The target is a MazG-related protein from Pseudomonadota, and the sequence used here may be a single domain of it.

Target sequence: MHHLAAQWIVGLLRDRNIPFLICGGLAAKGYGSERDLNDIDLFVPGEHFSSVVQAGQEFVSKAAAHRQEEGWDLTYVQFKCEGIKVEVGSADGPRIFDAGGETWVPLNIDFSRYKIVNMLGLELPLMMKEDLVRYKSALSRSVDIEDIRAIRESA

The binding site combines a helical stretch with neighbouring strands and loops. Facing it is a 63-residue minibinder whose contacts come from two helices and the loop between them.

Starting binder: NRAIRIAEEMLDEVIRKLEKAEQEDDDQGKAGDRKAKNSPEKRALRAEGNFLLDLLQELYAAQ

This is the structural model for those sequences.
């Protein structure tokens, strides 16, 4: 089902020429993580965020809003497609909680820096491995540590 | 490689303990509580986890 949800969101974005970066567990799997994929997570430029929300309106399962959750401080919308949660974050001002320093740090999303990987039947632009590892190191949740280990083992 | 196996087993235990602590916070409705998020137990586990990740990175590179 993940491939159908990915086809939907990627089709929506590419039809509208909206750049995006895959992050989270899907990006980690692209770099070698073996844990089961849950949600599909991605960022879009802030100037495109509201048009993405509008284009995907019929699939919205959690309304677009600014939230501080699970170490993230960002504006995002949740869609549900084929039973899969697809979370689209705005790249306008996201911050992550650095657990080691006990402070919020900005996460800079650079859409010109990515790695193309074939996953779920699509060519997907993943957040660069170094950037992915960096924000997961700051969050340091159990799944982040697991992902970093798998990514580094595969390198 | 014996060193890699040992370090990986130690890291598995850190991940398990941290996952358990996270689940216990969820069960008690504390998932968003900043104080519970940074408990001394979690801070110690994260520090150990980060040390082991760095150690493993060096060991993998030496293979």

The target's helical stretch offers the hydrophobic Ile145 and Ile148 among the polar Ser142, Glu146, Arg149, Arg152 and Glu153. Its strands and loops add Glu70, Phe97, Ala99, Glu102 and Trp104. All structures here are models, and all effects on binding are computed from them, not measured. Each variant mutates the running best, initially the starting binder, and only improvements are carried forward.

Mutating arginine 43 to asparagine, in helix 2, is predicted to be neutral. The salt bridge to target Glu102 gives way to glancing contact with Ala99 and Glu102, suggesting that this bridge contributes little.

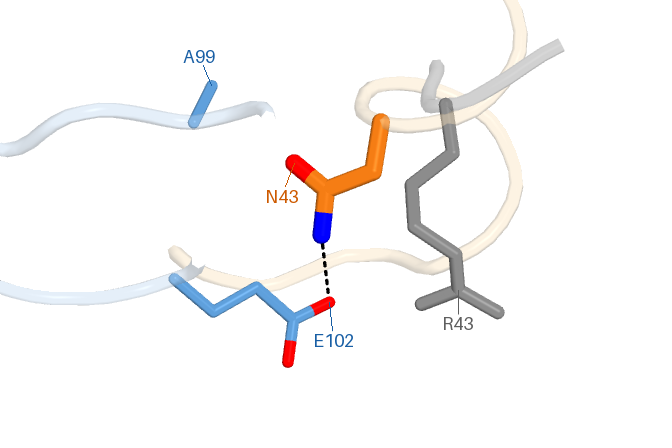
Arginine 43 to asparagine near target Ala99 and Glu102, with the old side chain gray, the new one orange and target residues blue. Only one of the repeated predictions is pictured each time, with dashes for its possible hydrogen bonds; only those that persist from model to model count as bonds in the text.

Leucine 53 to phenylalanine, also in helix 2, is predicted to be strongly deleterious. Leu53 nestles against target Ile145, Ile148 and Arg149, whereas the variant cannot be placed reliably on the target. The rigid ring may be too bulky for this space.

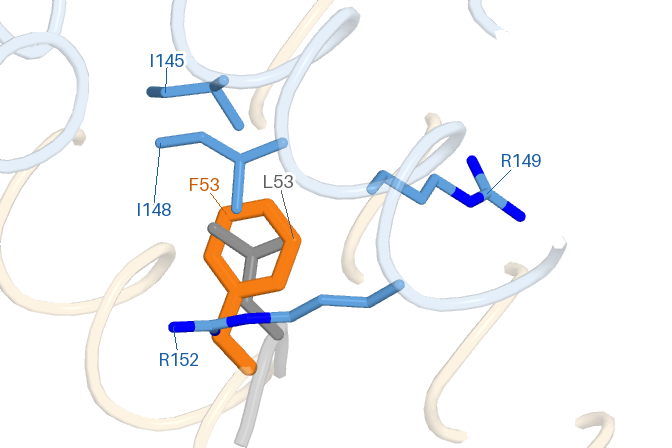
Leucine 53 to phenylalanine, with target Ile145, Ile148, Arg149 and Arg152.

For glutamate 22 to tyrosine, in helix 1, the prediction is strongly deleterious. Glu22 lies against target Ser142 and hydrogen-bonds to its backbone and side chain. With tyrosine no dependable binding arrangement emerges, plausibly because a phenol cannot reproduce the carboxylate's bonding geometry.

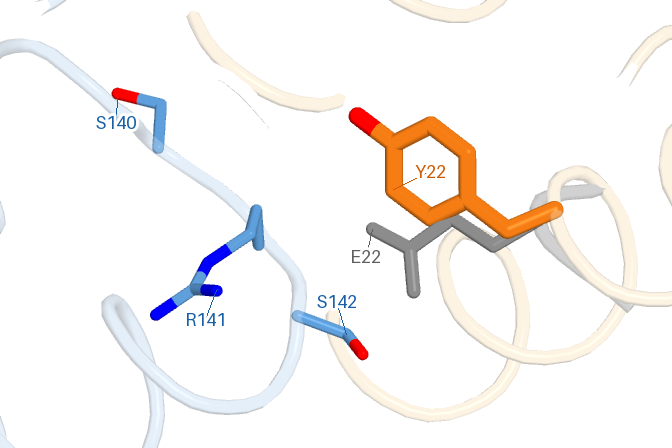
Glutamate 22 to tyrosine, laid onto the earlier design's pose, with target Ser140, Arg141 and Ser142.

Together, glutamate 19 to tyrosine in helix 1 and arginine 46 to tyrosine in helix 2 are predicted to be deleterious. Position 19 only grazes target Ser142 either way. Tyr46 keeps arginine's contact with target Ala99 and Ser140 but loses the hydrogen bond to the Ser140 backbone, while binder Asn50 gains one to target Ser137. The lost bond is a possible cause, though neither mutation is tested alone.

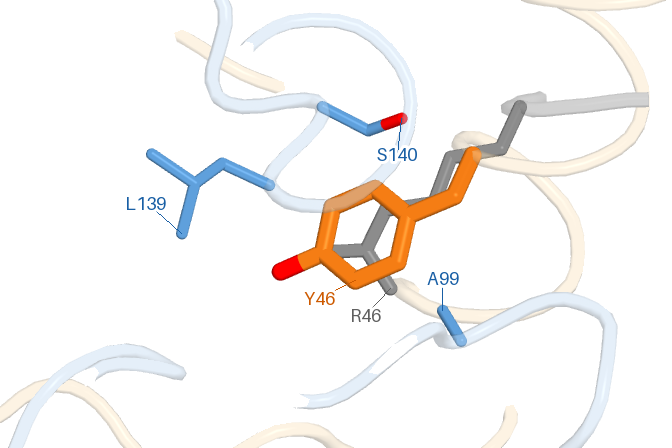
Arginine 46 to tyrosine, with target Ala99, Leu139 and Ser140.

Changing leucine 18 to phenylalanine in helix 1 is predicted to be neutral. The ring extends leucine's contact with target Ser142 to Arg141 and Ile145, but the wider footprint brings no evident gain, and Leu18 stays.

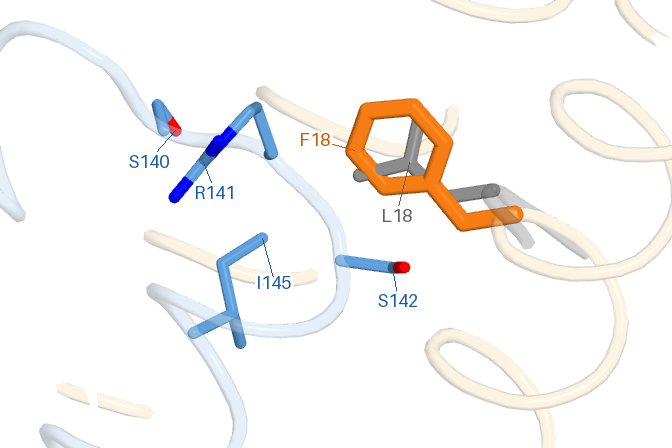
Leucine 18 to phenylalanine, with target Ser140, Arg141, Ser142 and Ile145.

Arginine 43 to glutamate is predicted to make no appreciable difference. It replaces the salt bridge with a negative charge close to target Glu102. Tolerance of even a charge reversal suggests a peripheral pairing, perhaps screened by water.

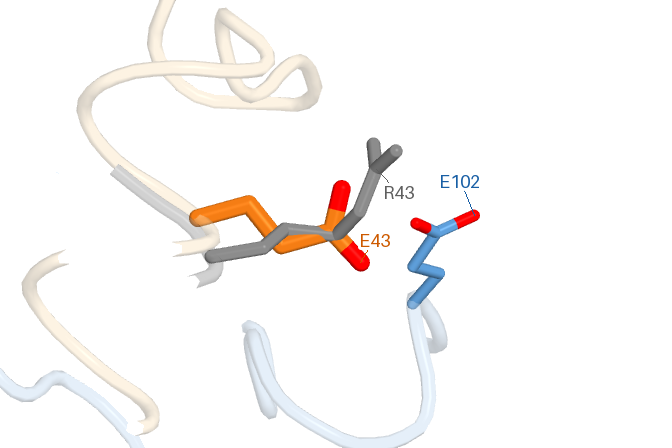
Arginine 43 to glutamate beside target Glu102.

A strongly deleterious effect is predicted for isoleucine 15 to asparagine, in helix 1. Ile15 rests against target Ile145 and Glu146, and the variant has no trustworthy placement. A small polar amide probably cannot supply the hydrophobic cover that isoleucine gives this patch.

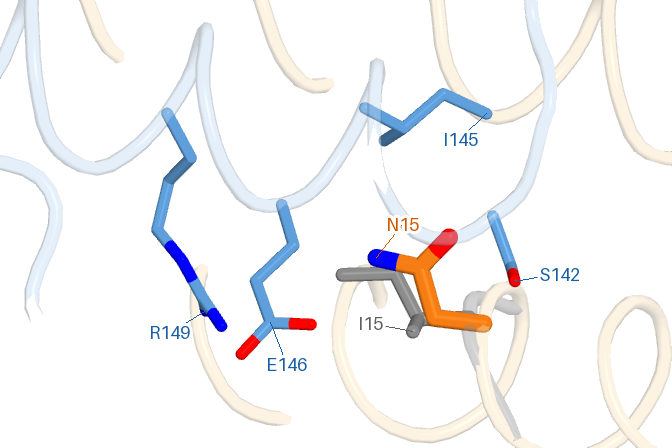
Isoleucine 15 to asparagine, laid onto the earlier design's pose, with target Ser142, Ile145, Glu146 and Arg149.

Glutamate 8 to asparagine, in helix 1, is predicted to be beneficial. Glu8 sits near the similarly charged target Glu153, whereas Asn8 hydrogen-bonds to target Arg149, including through backbone. Relief of repulsion and the new bonds may both contribute. This variant becomes the running best.

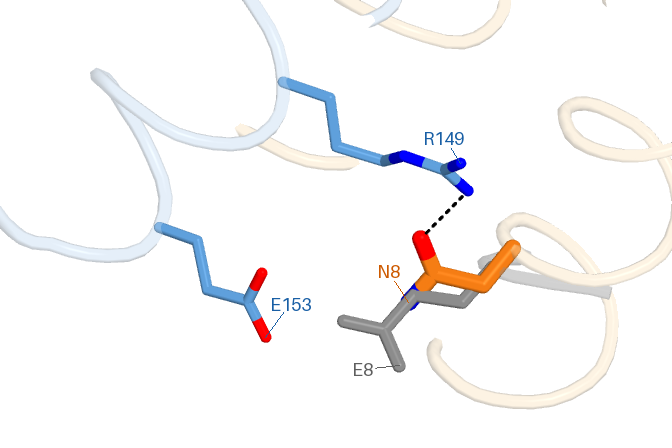
Glutamate 8 to asparagine, with target Arg149 and Glu153.

In the binder's loop, alanine 31 to glycine combined with asparagine 38 to isoleucine is predicted to be neutral. Position 31 brushes target Glu70 before and after. In the running best, Asn38 hydrogen-bonds to target Glu102 and the Ala99 backbone, while Ile38 instead leans on target Phe97. Hydrophobic contact may offset the lost bonds, and neither mutation is kept.

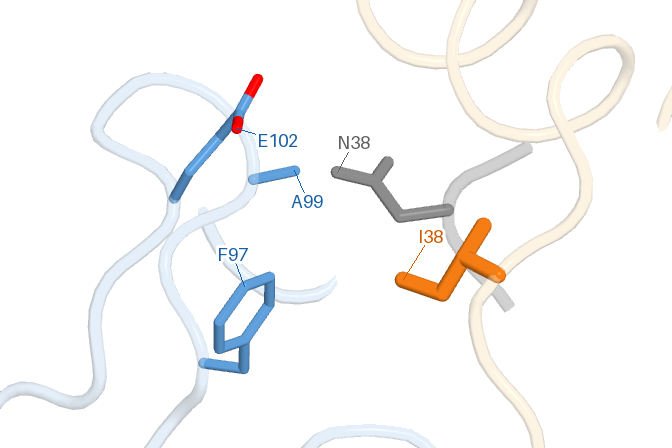
Asparagine 38 to isoleucine, with target Phe97, Ala99 and Glu102.

The prediction for leucine 53 to isoleucine is deleterious. Contact with target Ile145 and Ile148 persists, but that with Arg149 disappears. Binder Asn50 also loses a hydrogen bond to target Ser140, while binder Gln57 gains one to Arg152. Branching nearer the backbone appears to fit this spot less well.

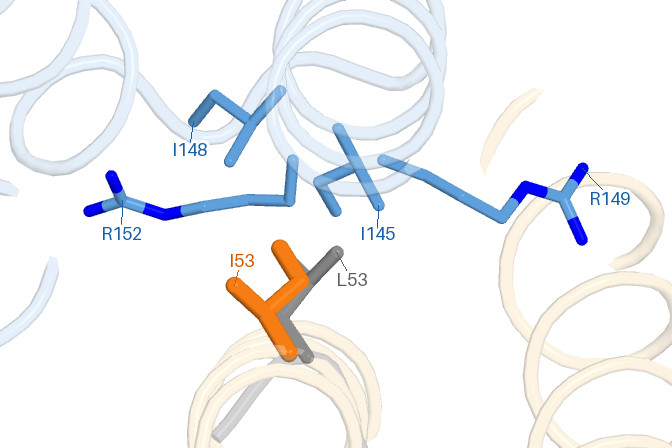
Leucine 53 to isoleucine, with target Ile145, Ile148, Arg149 and Arg152.

Leucine 53 to glutamine is likewise predicted to be deleterious. Of leucine's target partners only Ile148 remains, consistent with a polar amide suiting this surface poorly. Binder Arg46 gains contact with target Ala99, but binder Asn38 and Asn50 lose their hydrogen bonds to the Ala99 backbone and Ser140, respectively.

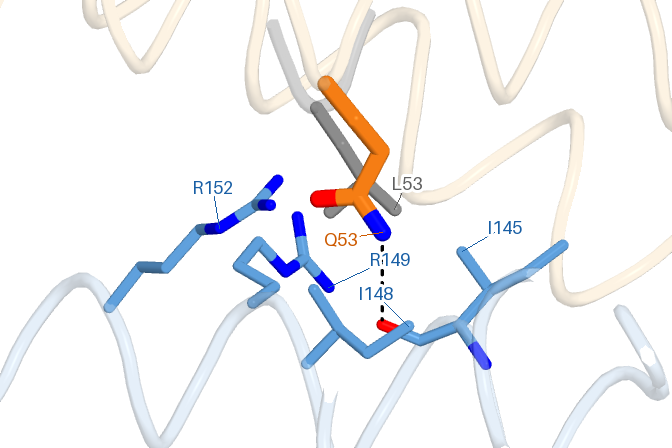
Leucine 53 to glutamine, with target Ile145, Ile148, Arg149 and Arg152.

With arginine 43 to lysine, the predicted effect is neutral. Lysine preserves the salt bridge and lies against target Glu102. Positive, uncharged and negative side chains have all fared similarly here, and Arg43 is retained.

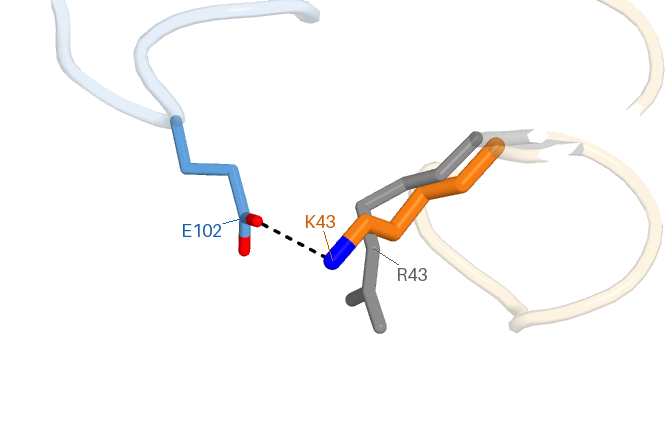
Arginine 43 to lysine beside target Glu102.

Pairing isoleucine 15 to tyrosine with leucine 53 to glutamine is predicted to be strongly deleterious. Both original residues touch target Ile145, and without them no reliable complex is modelled. The penalty exceeds that of Gln53 alone, suggesting that the bulky Tyr15 adds harm.

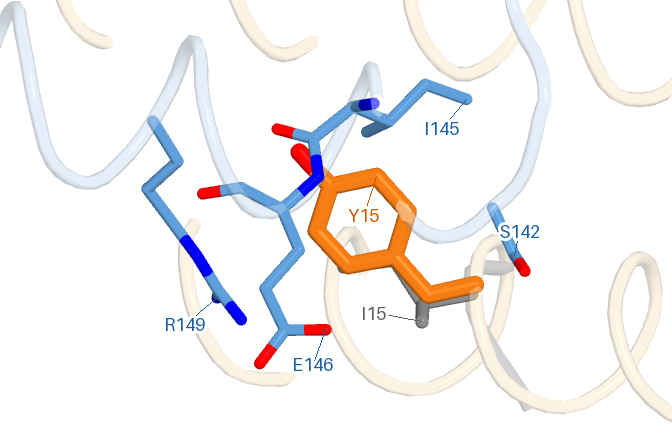
Isoleucine 15 to tyrosine, laid onto the earlier design's pose, with target Ser142, Ile145, Glu146 and Arg149.

Mutating leucine 53 to methionine is predicted to be deleterious. Like isoleucine, methionine reaches target Ile145 and Ile148 but misses Arg149. Hydrophobicity alone seems insufficient without leucine's shape.

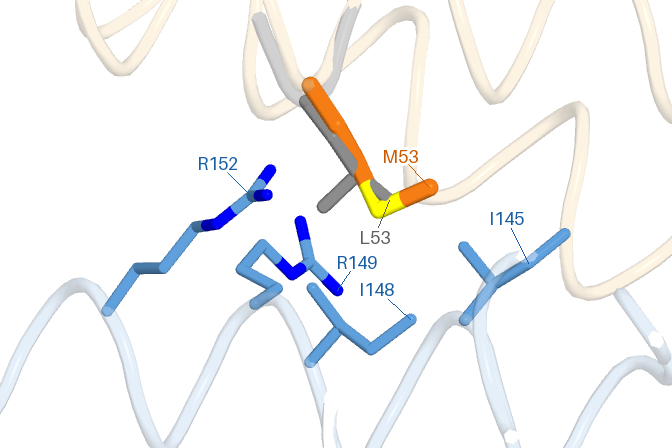
Leucine 53 to methionine, with target Ile145, Ile148, Arg149 and Arg152.

For leucine 53 to tryptophan with aspartate 54 to tyrosine, both in helix 2, the prediction is strongly deleterious. Trp53 meets target Ile148 and Arg152 but leaves Ile145 and Arg149. Tyr54 finds no lasting partner to replace aspartate's salt bridge with Arg152. At target Ala99, binder Arg46 gains contact and Asn38 loses its hydrogen bond. Excess bulk and the lost bridge could each be responsible.

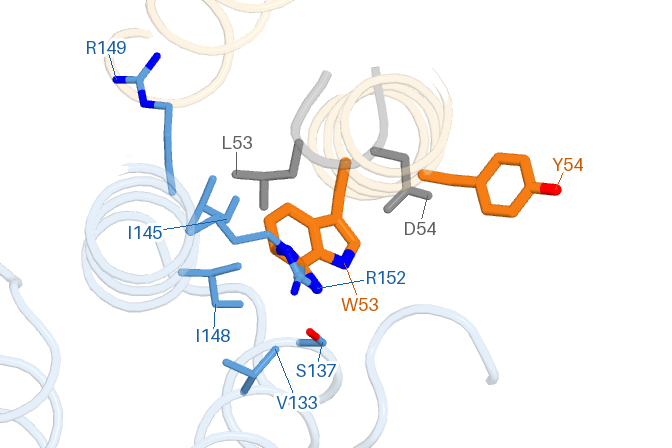
Leucine 53 to tryptophan and aspartate 54 to tyrosine, with target Val133, Ser137, Ile145, Ile148, Arg149 and Arg152.

Leucine 53 to isoleucine plus tyrosine 60 to glutamate, farther along helix 2, is predicted to be deleterious. Ile53 retains only target Ile148, and Glu60 puts a like charge beside target Glu153, where tyrosine had rested. Binder Leu11 loses contact with target Ile145, and the hydrogen bonds from Asn38 to the Ala99 backbone and Asn50 to Ser140 disappear, although Arg46 gains contact with Ala99. Since Ile53 is already unfavorable alone, the share due to Glu60 is unclear.

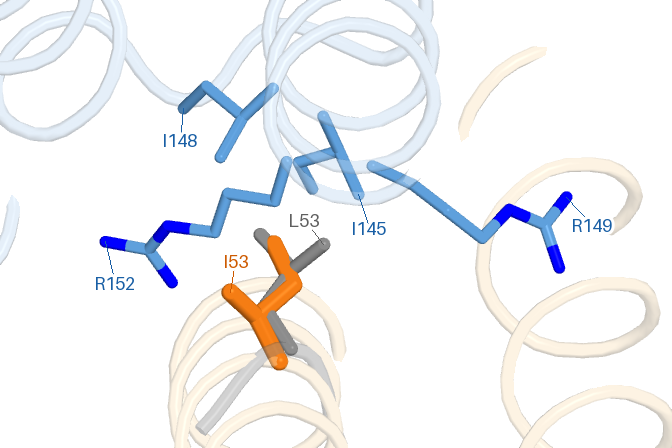
Leucine 53 to isoleucine, with target Ile145, Ile148, Arg149 and Arg152.

Aspartate 26 to arginine in helix 1, together with arginine 34 to isoleucine in the loop, is predicted to be beneficial. Asp26 has no consistent partner, whereas Arg26 forms a salt bridge with target Glu70. Ile34 keeps arginine's contact with target Trp104 and adds Phe97, setting a nonpolar side chain against aromatic rings. Elsewhere, binder Glu22 meets target Arg141, binder Lys37 meets Gly71, and binder Ala31 forms a backbone-to-backbone hydrogen bond with Glu70. The credit cannot be divided, and both mutations join Asn8 in the running best.

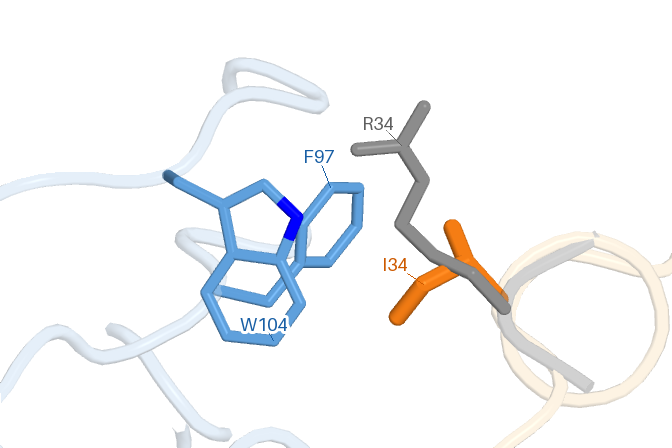
Arginine 34 to isoleucine, with target Phe97 and Trp104.

A beneficial effect is predicted for lysine 37 to phenylalanine, in the loop. Lys37 contacts target Gly71 and Phe97 and hydrogen-bonds to the Leu139 backbone. Phe37 gives up that bond but sits among target Glu70, Gly71, Phe97, Leu139 and Arg141, while binder Asn38 settles against Ala99. Filling this partly hydrophobic space probably outweighs the lost bond, and the mutation is kept.

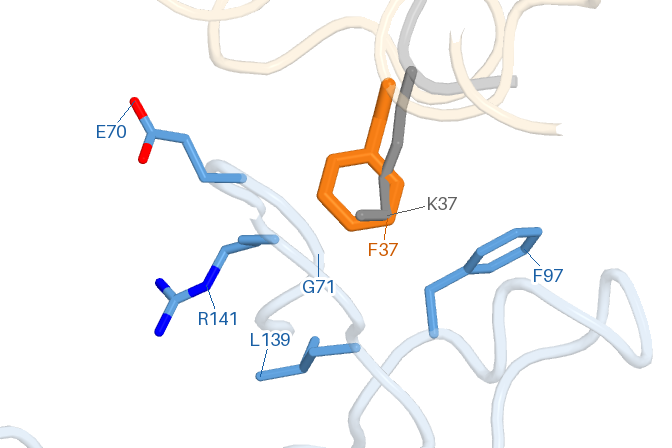
Lysine 37 to phenylalanine, with target Glu70, Gly71, Phe97, Leu139 and Arg141.

The best design overall carries glutamate 8 to asparagine, aspartate 26 to arginine, arginine 34 to isoleucine and lysine 37 to phenylalanine. It is predicted to be far better than the start, and its interface is modelled with confidence.

Final binder: NRAIRIANEMLDEVIRKLEKAEQEDRDQGKAGDIKAFNSPEKRALRAEGNFLLDLLQELYAAQ

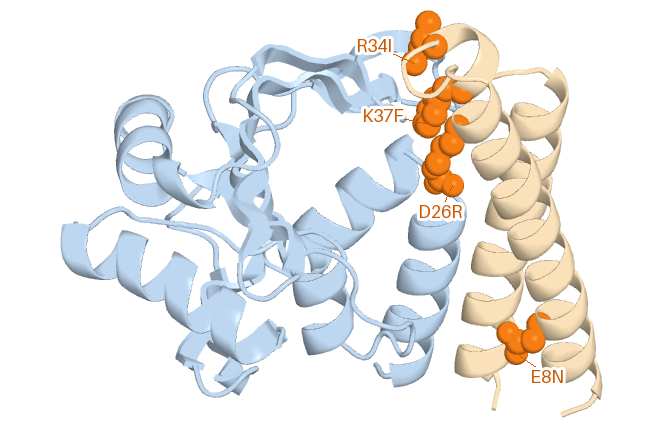
The whole final complex, with the target pale blue, the binder pale orange and side chains that differ from the start as orange spheres.

The predictions favor a binder that covers the target's Ile145 region with closely fitting aliphatic side chains: isoleucine at position 15 and leucine at 53, the latter also reaching Ile148 and Arg149. They favor glutamate at 22 to hydrogen-bond with target Ser142, and an uncharged asparagine at 8 beside Arg149. In the loop, they favor phenylalanine at 37 and isoleucine at 34 around target Phe97 and Trp104, though Ile34 is supported only jointly with Arg26 opposite target Glu70. Binder Arg46 also seems worth keeping, again on evidence from a paired mutation. Position 43 tolerates varied charges, and position 18 accepts leucine or phenylalanine. The changes to avoid, by these predictions, are polar or aromatic replacements at 15 and 53, even the conservative isoleucine or methionine at 53, tyrosine at 22, and a negative charge at 8 next to target Glu153.